# Substitutions in a minibinder against a DUF4402 protein

The target is a DUF4402 domain-containing protein from Pseudoalteromonas.

Target sequence: MKCTSWFLLLMLLCIPYSKGIEIDPLNFGIIVIPDNSKPHTLVLSANNTSRSDSLHILQTGNPAKLLFENLPARKQVFFSDNAAATRLTSPYTGNYFTIDTLLYRNSVFTDEVGAVLLSVGAQISTSGNAMSYNDGAYSGLIEVTLSY

Starting minibinder: MKLYLQRLNDDSDDGRPDKVIQRGNAFALKVKLDGEWYAAFIVREPDEDGDDGFYYHHVLDIYPIDEDFDEDELLEAFEEVIEENADEYGEYFQ

In silico complex, binder last:
Amino acid sequence: MKCTSWFLLLMLLCIPYSKGIEIDPLNFGIIVIPDNSKPHTLVLSANNTSRSDSLHILQTGNPAKLLFENLPARKQVFFSDNAAATRLTSPYTGNYFTIDTLLYRNSVFTDEVGAVLLSVGAQISTSGNAMSYNDGAYSGLIEVTLSY
Amino acid sequence: MKLYLQRLNDDSDDGRPDKVIQRGNAFALKVKLDGEWYAAFIVREPDEDGDDGFYYHHVLDIYPIDEDFDEDELLEAFEEVIEENADEYGEYFQ
């Protein structure tokens, strides 16, 4: 059993340091919500296009840019996340937005130095609870995970 | 890796603009952002590929205004924005 423990420790030391670096945060810009009697949707693509069913976009945002380093060169890597149903909230109101899904390429190849830059968009929806939204920032935290 | 969303709603009272004028797929809005009043002019372009009732949005103009900026002034400004953008976006004004 002691040899097994040393083997497991060696395996932990070989785990790659593939945590991403947030170059740009995901930003949905400035929107106006004319009606919250039902959910309305904003889609910000990874290619920096925004569209909506009824929300007014006064300033476009930007997709996130996530840099992953210390990976094998020219290796196919895969992405996943925990964003679905996560709420975007404000400390000044009980209302919120819901993240429906993140939008990004499911896999890419790392470059010659073992790095990859991922663009991440999202689809979000208003709560639809007939409550108004206060002016201000709404935010949330999500994780994007790389595997190979 | 964590993502932050900055600003999604900008009306101090109920998340709605104070005044709205619509001409086809174009809108003139009087809104309050961070304690300051603005006139904002947008046009929405149907997403032909999606055919799902979604639109791409383009901001034609946005600038600060006084709180007493009224609907007649907003309409007059809107007519100017429509005229200035008729060549590029005129099909969306009807």

All structures and binding effects described here are computed, not measured.

## L to A at position 8 and V to R at position 59

Binder loop residue L8 rests against target I31, F97 and Y138, and V59, in strand 5, against target L58. With both substitutions, predicted affinity increases, and this candidate becomes the running best. A8 only grazes target I31 and D135, while R59 hydrogen-bonds to the L58 backbone. Either change could be responsible.

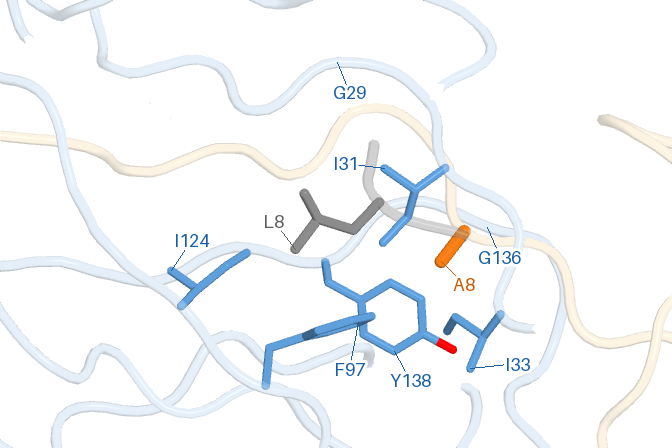
L to A at position 8, with the old side chain gray, the new one orange and target residues, including I31, F97 and Y138, blue. Throughout, dashed lines are the polar contacts of just the one model drawn; some don't hold up in repeat predictions, and the text doesn't count them.

## F to I at position 54

F54, in a binder loop, covers target T41, V43, R51, S52 and D53. Predicted affinity decreases sharply. The candidate cannot be placed reliably; perhaps a branched side chain cannot replace the flat ring.

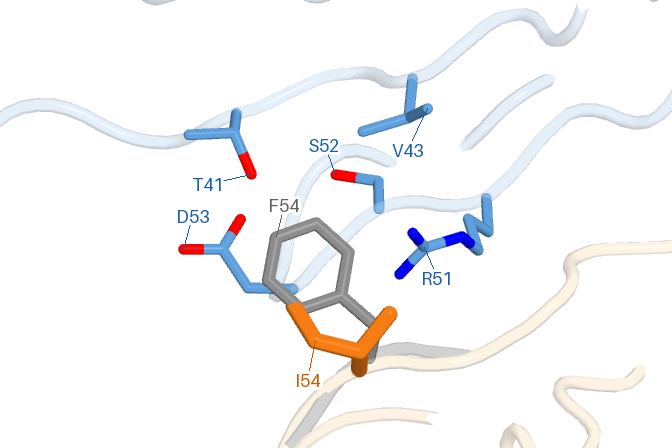
F to I at position 54, beside target T41, V43 and R51.

## F to V at position 27

In binder strand 3, F27 touches target H56. Valine is expected to hurt greatly. No dependable pose emerges, possibly because valine is too short to reach the histidine.

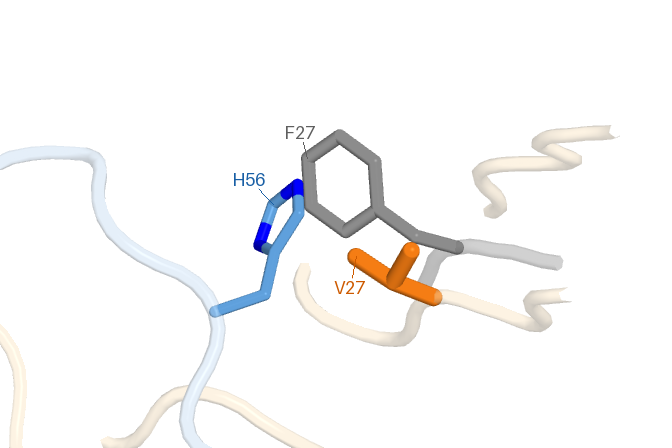
F to V at position 27, beside target H56.

## F to Y at position 54

This substitution adds a hydroxyl to the binder ring lying over target T41, V43 and R51 to D53. Predicted affinity decreases. Y54 hydrogen-bonds to T41 but loses V43, suggesting that a nonpolar ring tip fits better.

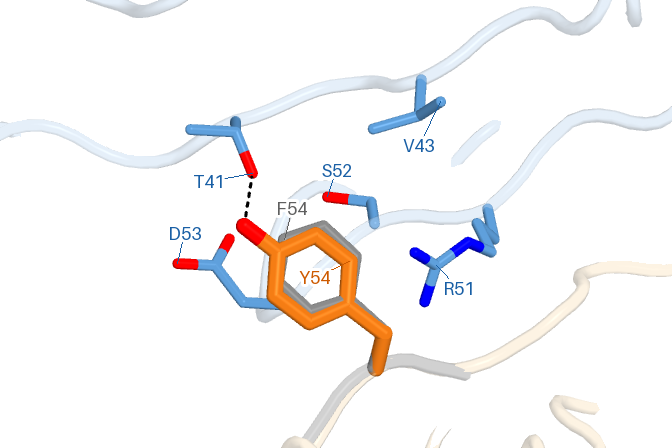
F to Y at position 54, with target T41, V43 and D53.

## L to I at position 3

L3, in binder strand 1, contacts target L26, L88, I99 and I142 and pairs with the G140 backbone. The substitution is expected to hurt. I3 keeps all of these and adds target F28, while binder Q6 gains target I30, so the contacts do not explain the loss.

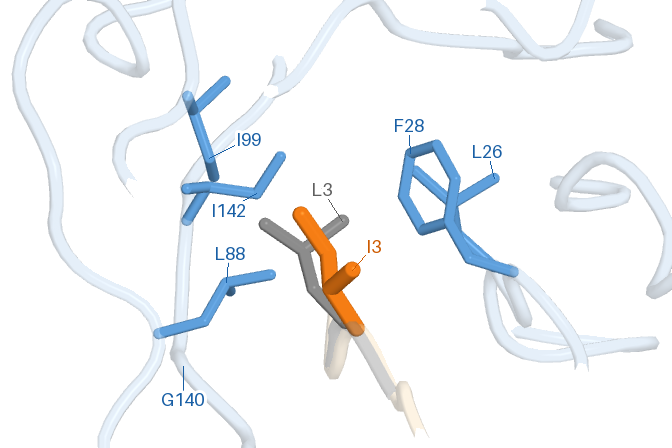
L to I at position 3, among target L26, F28 and I142.

## Y to E at position 56

Y56, in binder strand 5, leans on target R51. Predicted affinity is about unchanged, and the substitution is not kept. E56 merely brushes target T49, S50 and R51, while binder Q6 and D10 gain target I30 and I33, respectively. This ring appears dispensable.

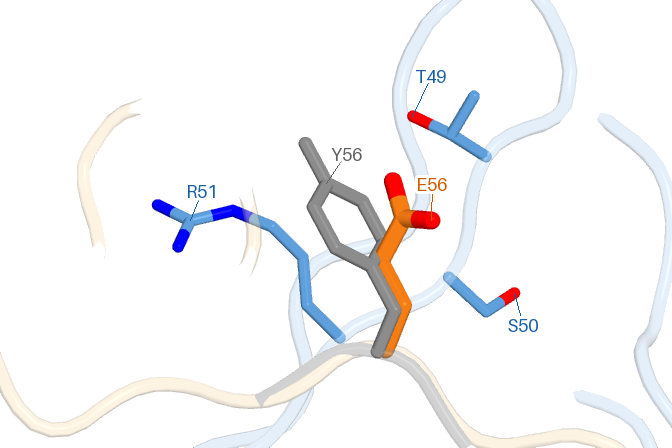
Y to E at position 56, near target T49, S50 and R51.

## A to F at position 8 and Y to K at position 56

Binder A8 skims target I31 and D135, and binder Y56 meets target R51. Together, the substitutions decrease predicted affinity. F8 reaches target I33, Y133 to D135 and Y138, K56 scarcely contacts S50 and R51, and binder K2 gains target L141. Bulk at position 8 or positive charge near R51 could be the cause.

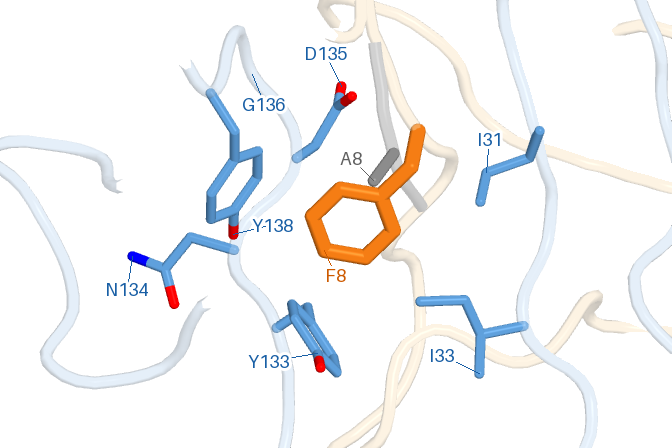
A to F at position 8, with target I33, Y133 and Y138.

## L to R at position 33

L33, in binder strand 3, sits against target I30 and L58. A large decrease in predicted affinity follows the substitution. The pose is uncertain, but a charge plausibly fits poorly between these hydrophobic residues.

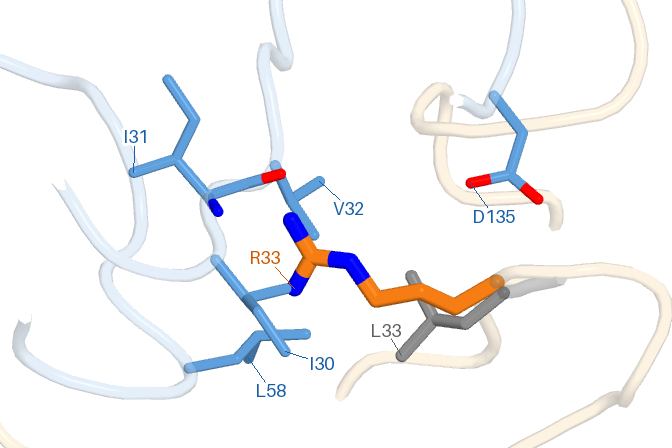
L to R at position 33, laid onto the earlier pose near target I30 and L58.

## K to R at position 2 and F to V at position 27

The backbone of binder K2, in strand 1, hydrogen-bonds to target E22 and L26, and binder F27 touches target H56. The pair is expected to hurt severely. There is no reliable pose to inspect. Since valine at 27 fares similarly alone, the effect of R2 is unknown.

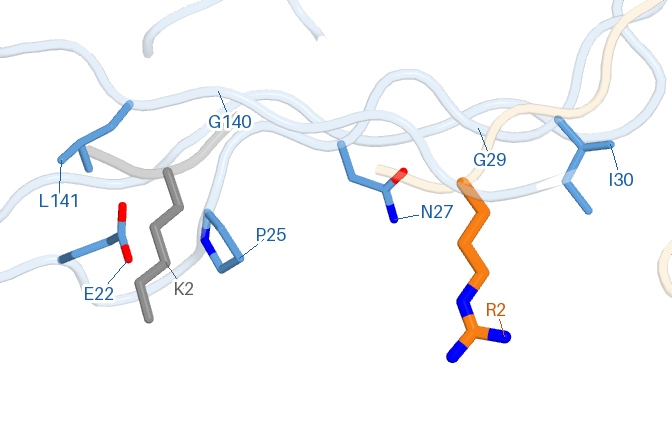
K to R at position 2, laid onto the earlier pose near target E22 and P25.

## D to A at position 13

Binder loop residue D13 makes only glancing contact with target S132. Alanine is expected to help and joins the running best. A13 has no lasting target contact, so the reason is unclear; removing charge from an acidic loop may matter.

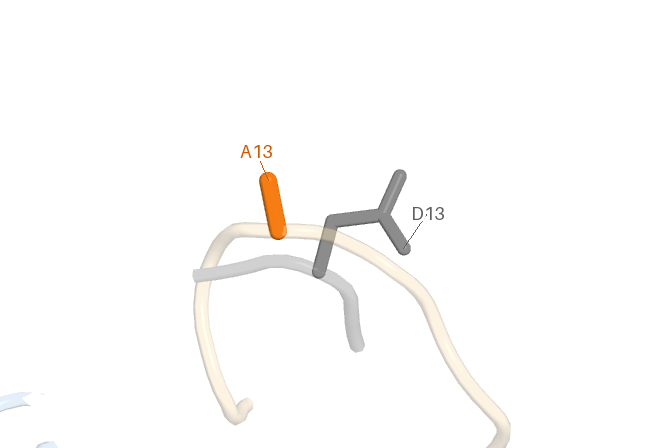
D to A at position 13, with no target residue close enough to draw.

## R to Q at position 59

Binder R59 hydrogen-bonds to the backbone of target L58. With glutamine, predicted affinity decreases. Q59 keeps the bond and, along with binder A40 and I42, gains packing against L58. Arginine's charge or length may offer something these contacts do not reveal.

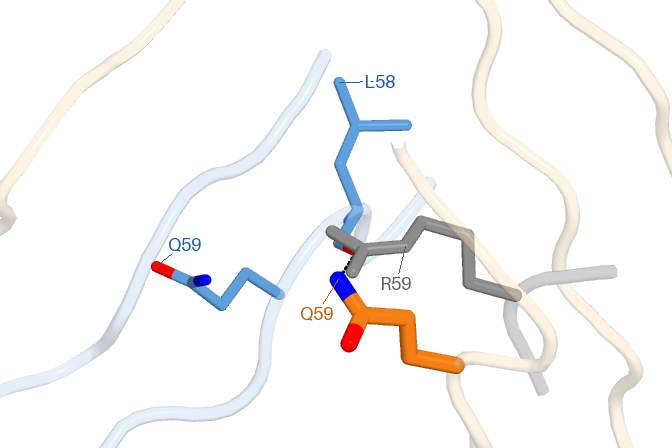
R to Q at position 59, beside target L58 and Q59.

## L to R at position 5

In the running best, L5 of strand 1 lightly touches target G29, I31, G136 and A137. Predicted affinity decreases steeply. R5 finds no stable partner, although the backbone of binder A13 gains a hydrogen bond to target S132. This largely nonpolar region probably accommodates charge poorly.

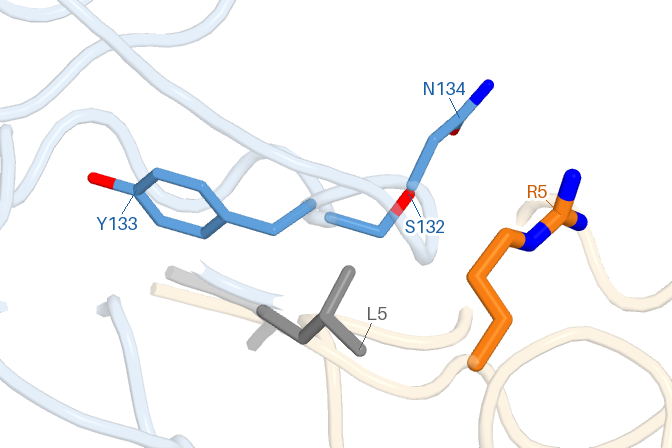
L to R at position 5, with the old binder laid onto the new pose near target S132, Y133 and N134.

## D to I at position 14

Binder loop residue D14 has no consistent target contact. Predicted affinity holds about level, and the running best stays. The binder adopts a different pose, with I14 against target I33, F97 and Y138 and paired with the G136 backbone. The rearrangement may offset these gains.

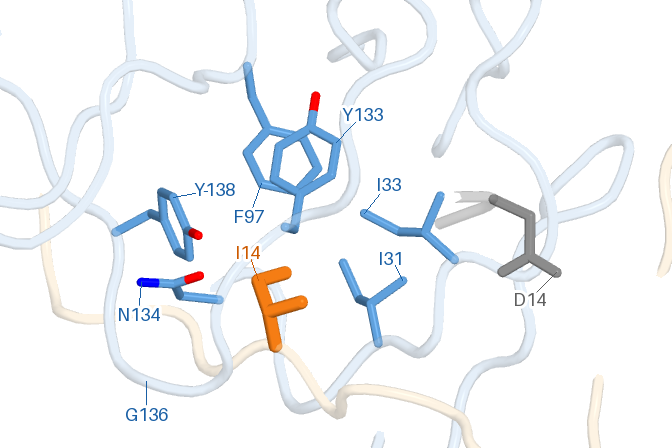
D to I at position 14, with the old binder laid onto the new pose near target I33, F97 and Y138.

## A to F at position 8

Binder A8 now grazes target I33 and Y133. On its own, phenylalanine is expected to hurt greatly. F8 makes only a hydrogen bond from its backbone to target D135, suggesting that the ring finds no suitable room.

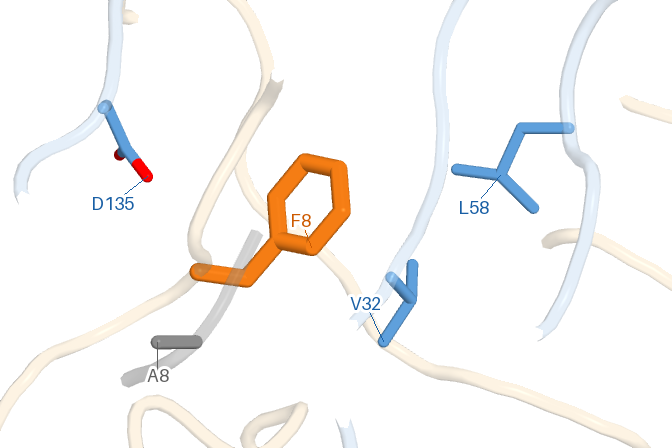
A to F at position 8, with the old binder laid onto the new pose near target V32, L58 and D135.

## R to V at position 7

R7, in binder strand 1, pairs backbone to backbone with target I31. Predicted affinity increases greatly, making this candidate the running best. V7 nestles against target I33, F97, D135 and Y138 and pairs with the G136 backbone. Binder K2 gains a salt bridge to target E22, and binder L3 gains packing against target G140. Valine, hydrophobic and at home in strands, probably seats this strand better.

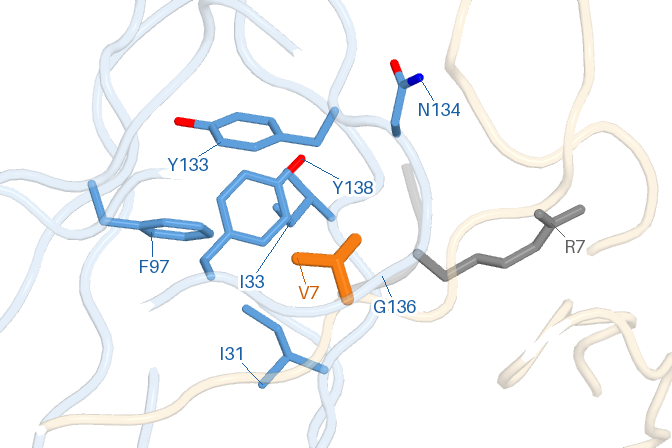
R to V at position 7, among target I33, F97 and Y138.

## A to K at position 8

The backbone of binder A8 now pairs with target I31. Lysine brings a large decrease in predicted affinity. The complex cannot be modelled with confidence; as with phenylalanine, the side chain may be too large.

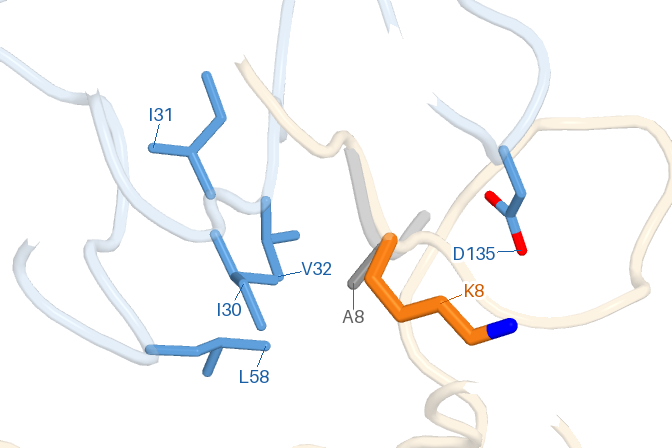
A to K at position 8, near target I31, V32 and D135.

## L to A at position 29

L29, in binder strand 3, contacts target H56. Shortening it is expected to hurt. A29 no longer holds that contact, and the salt bridge from binder K2 to target E22 disappears. Reduced cover over H56 is a likely cause.

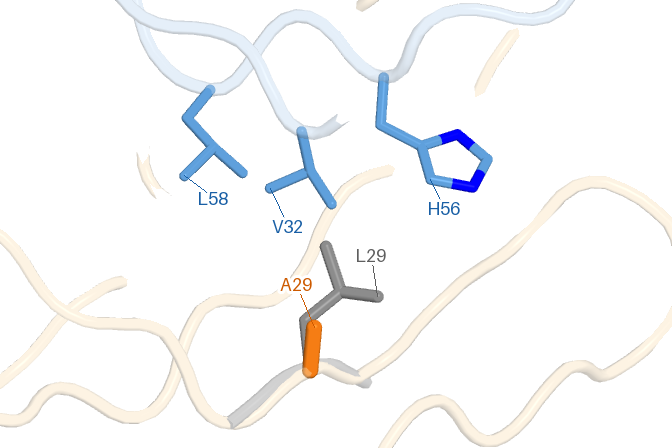
L to A at position 29, near target V32, H56 and L58.

## Q to R at position 6

Q6, in binder strand 1, pairs with the backbones of target G29 and I31 and touches I30. Predicted affinity stays about the same, so Q6 is retained. R6 preserves those contacts and adds target A137. Possibly offsetting this, binder D34 nears the like charge of target D135, and the K2 salt bridge and L3 packing against target G140 are lost.

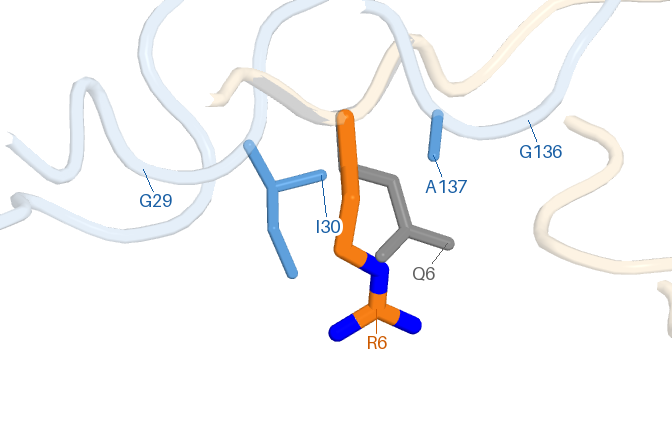
Q to R at position 6, beside target G29, I30 and A137.

## The final design and what the target wants

The overall best is the candidate that introduces R to V at position 7. It also carries L to A at position 8, D to A at position 13 and V to R at position 59, and its predicted affinity is far above that of the start.

Final sequence: MKLYLQVANDDSADGRPDKVIQRGNAFALKVKLDGEWYAAFIVREPDEDGDDGFYYHHRLDIYPIDEDFDEDELLEAFEEVIEENADEYGEYFQ

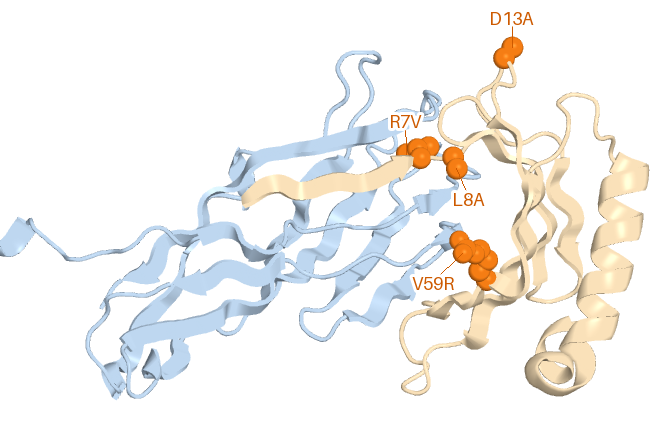
The final complex, with the target pale blue, the binder pale orange and side chains that differ from the start as orange spheres.

The predictions favor a binder whose first strand pairs with target backbone on both sides, along L26 to I31 and G136 to I142. Binder M1, L3, L5 and V7 face hydrophobic target residues, with leucine preferred over isoleucine at 3. Position 8 does best as a small alanine.

Elsewhere on the binder, they favor large hydrophobic residues at 27 and 29 over target H56, leucine at 33 by target I30, phenylalanine at 54 by target T41 and R51, arginine over glutamine at 59, and alanine over aspartate at 13. Positions 6, 14 and 56 tolerate the single substitutions tried. The predictions disfavor arginine at 5, 7 or 33, bulk at 8, and smaller side chains at 27, 29 or 54.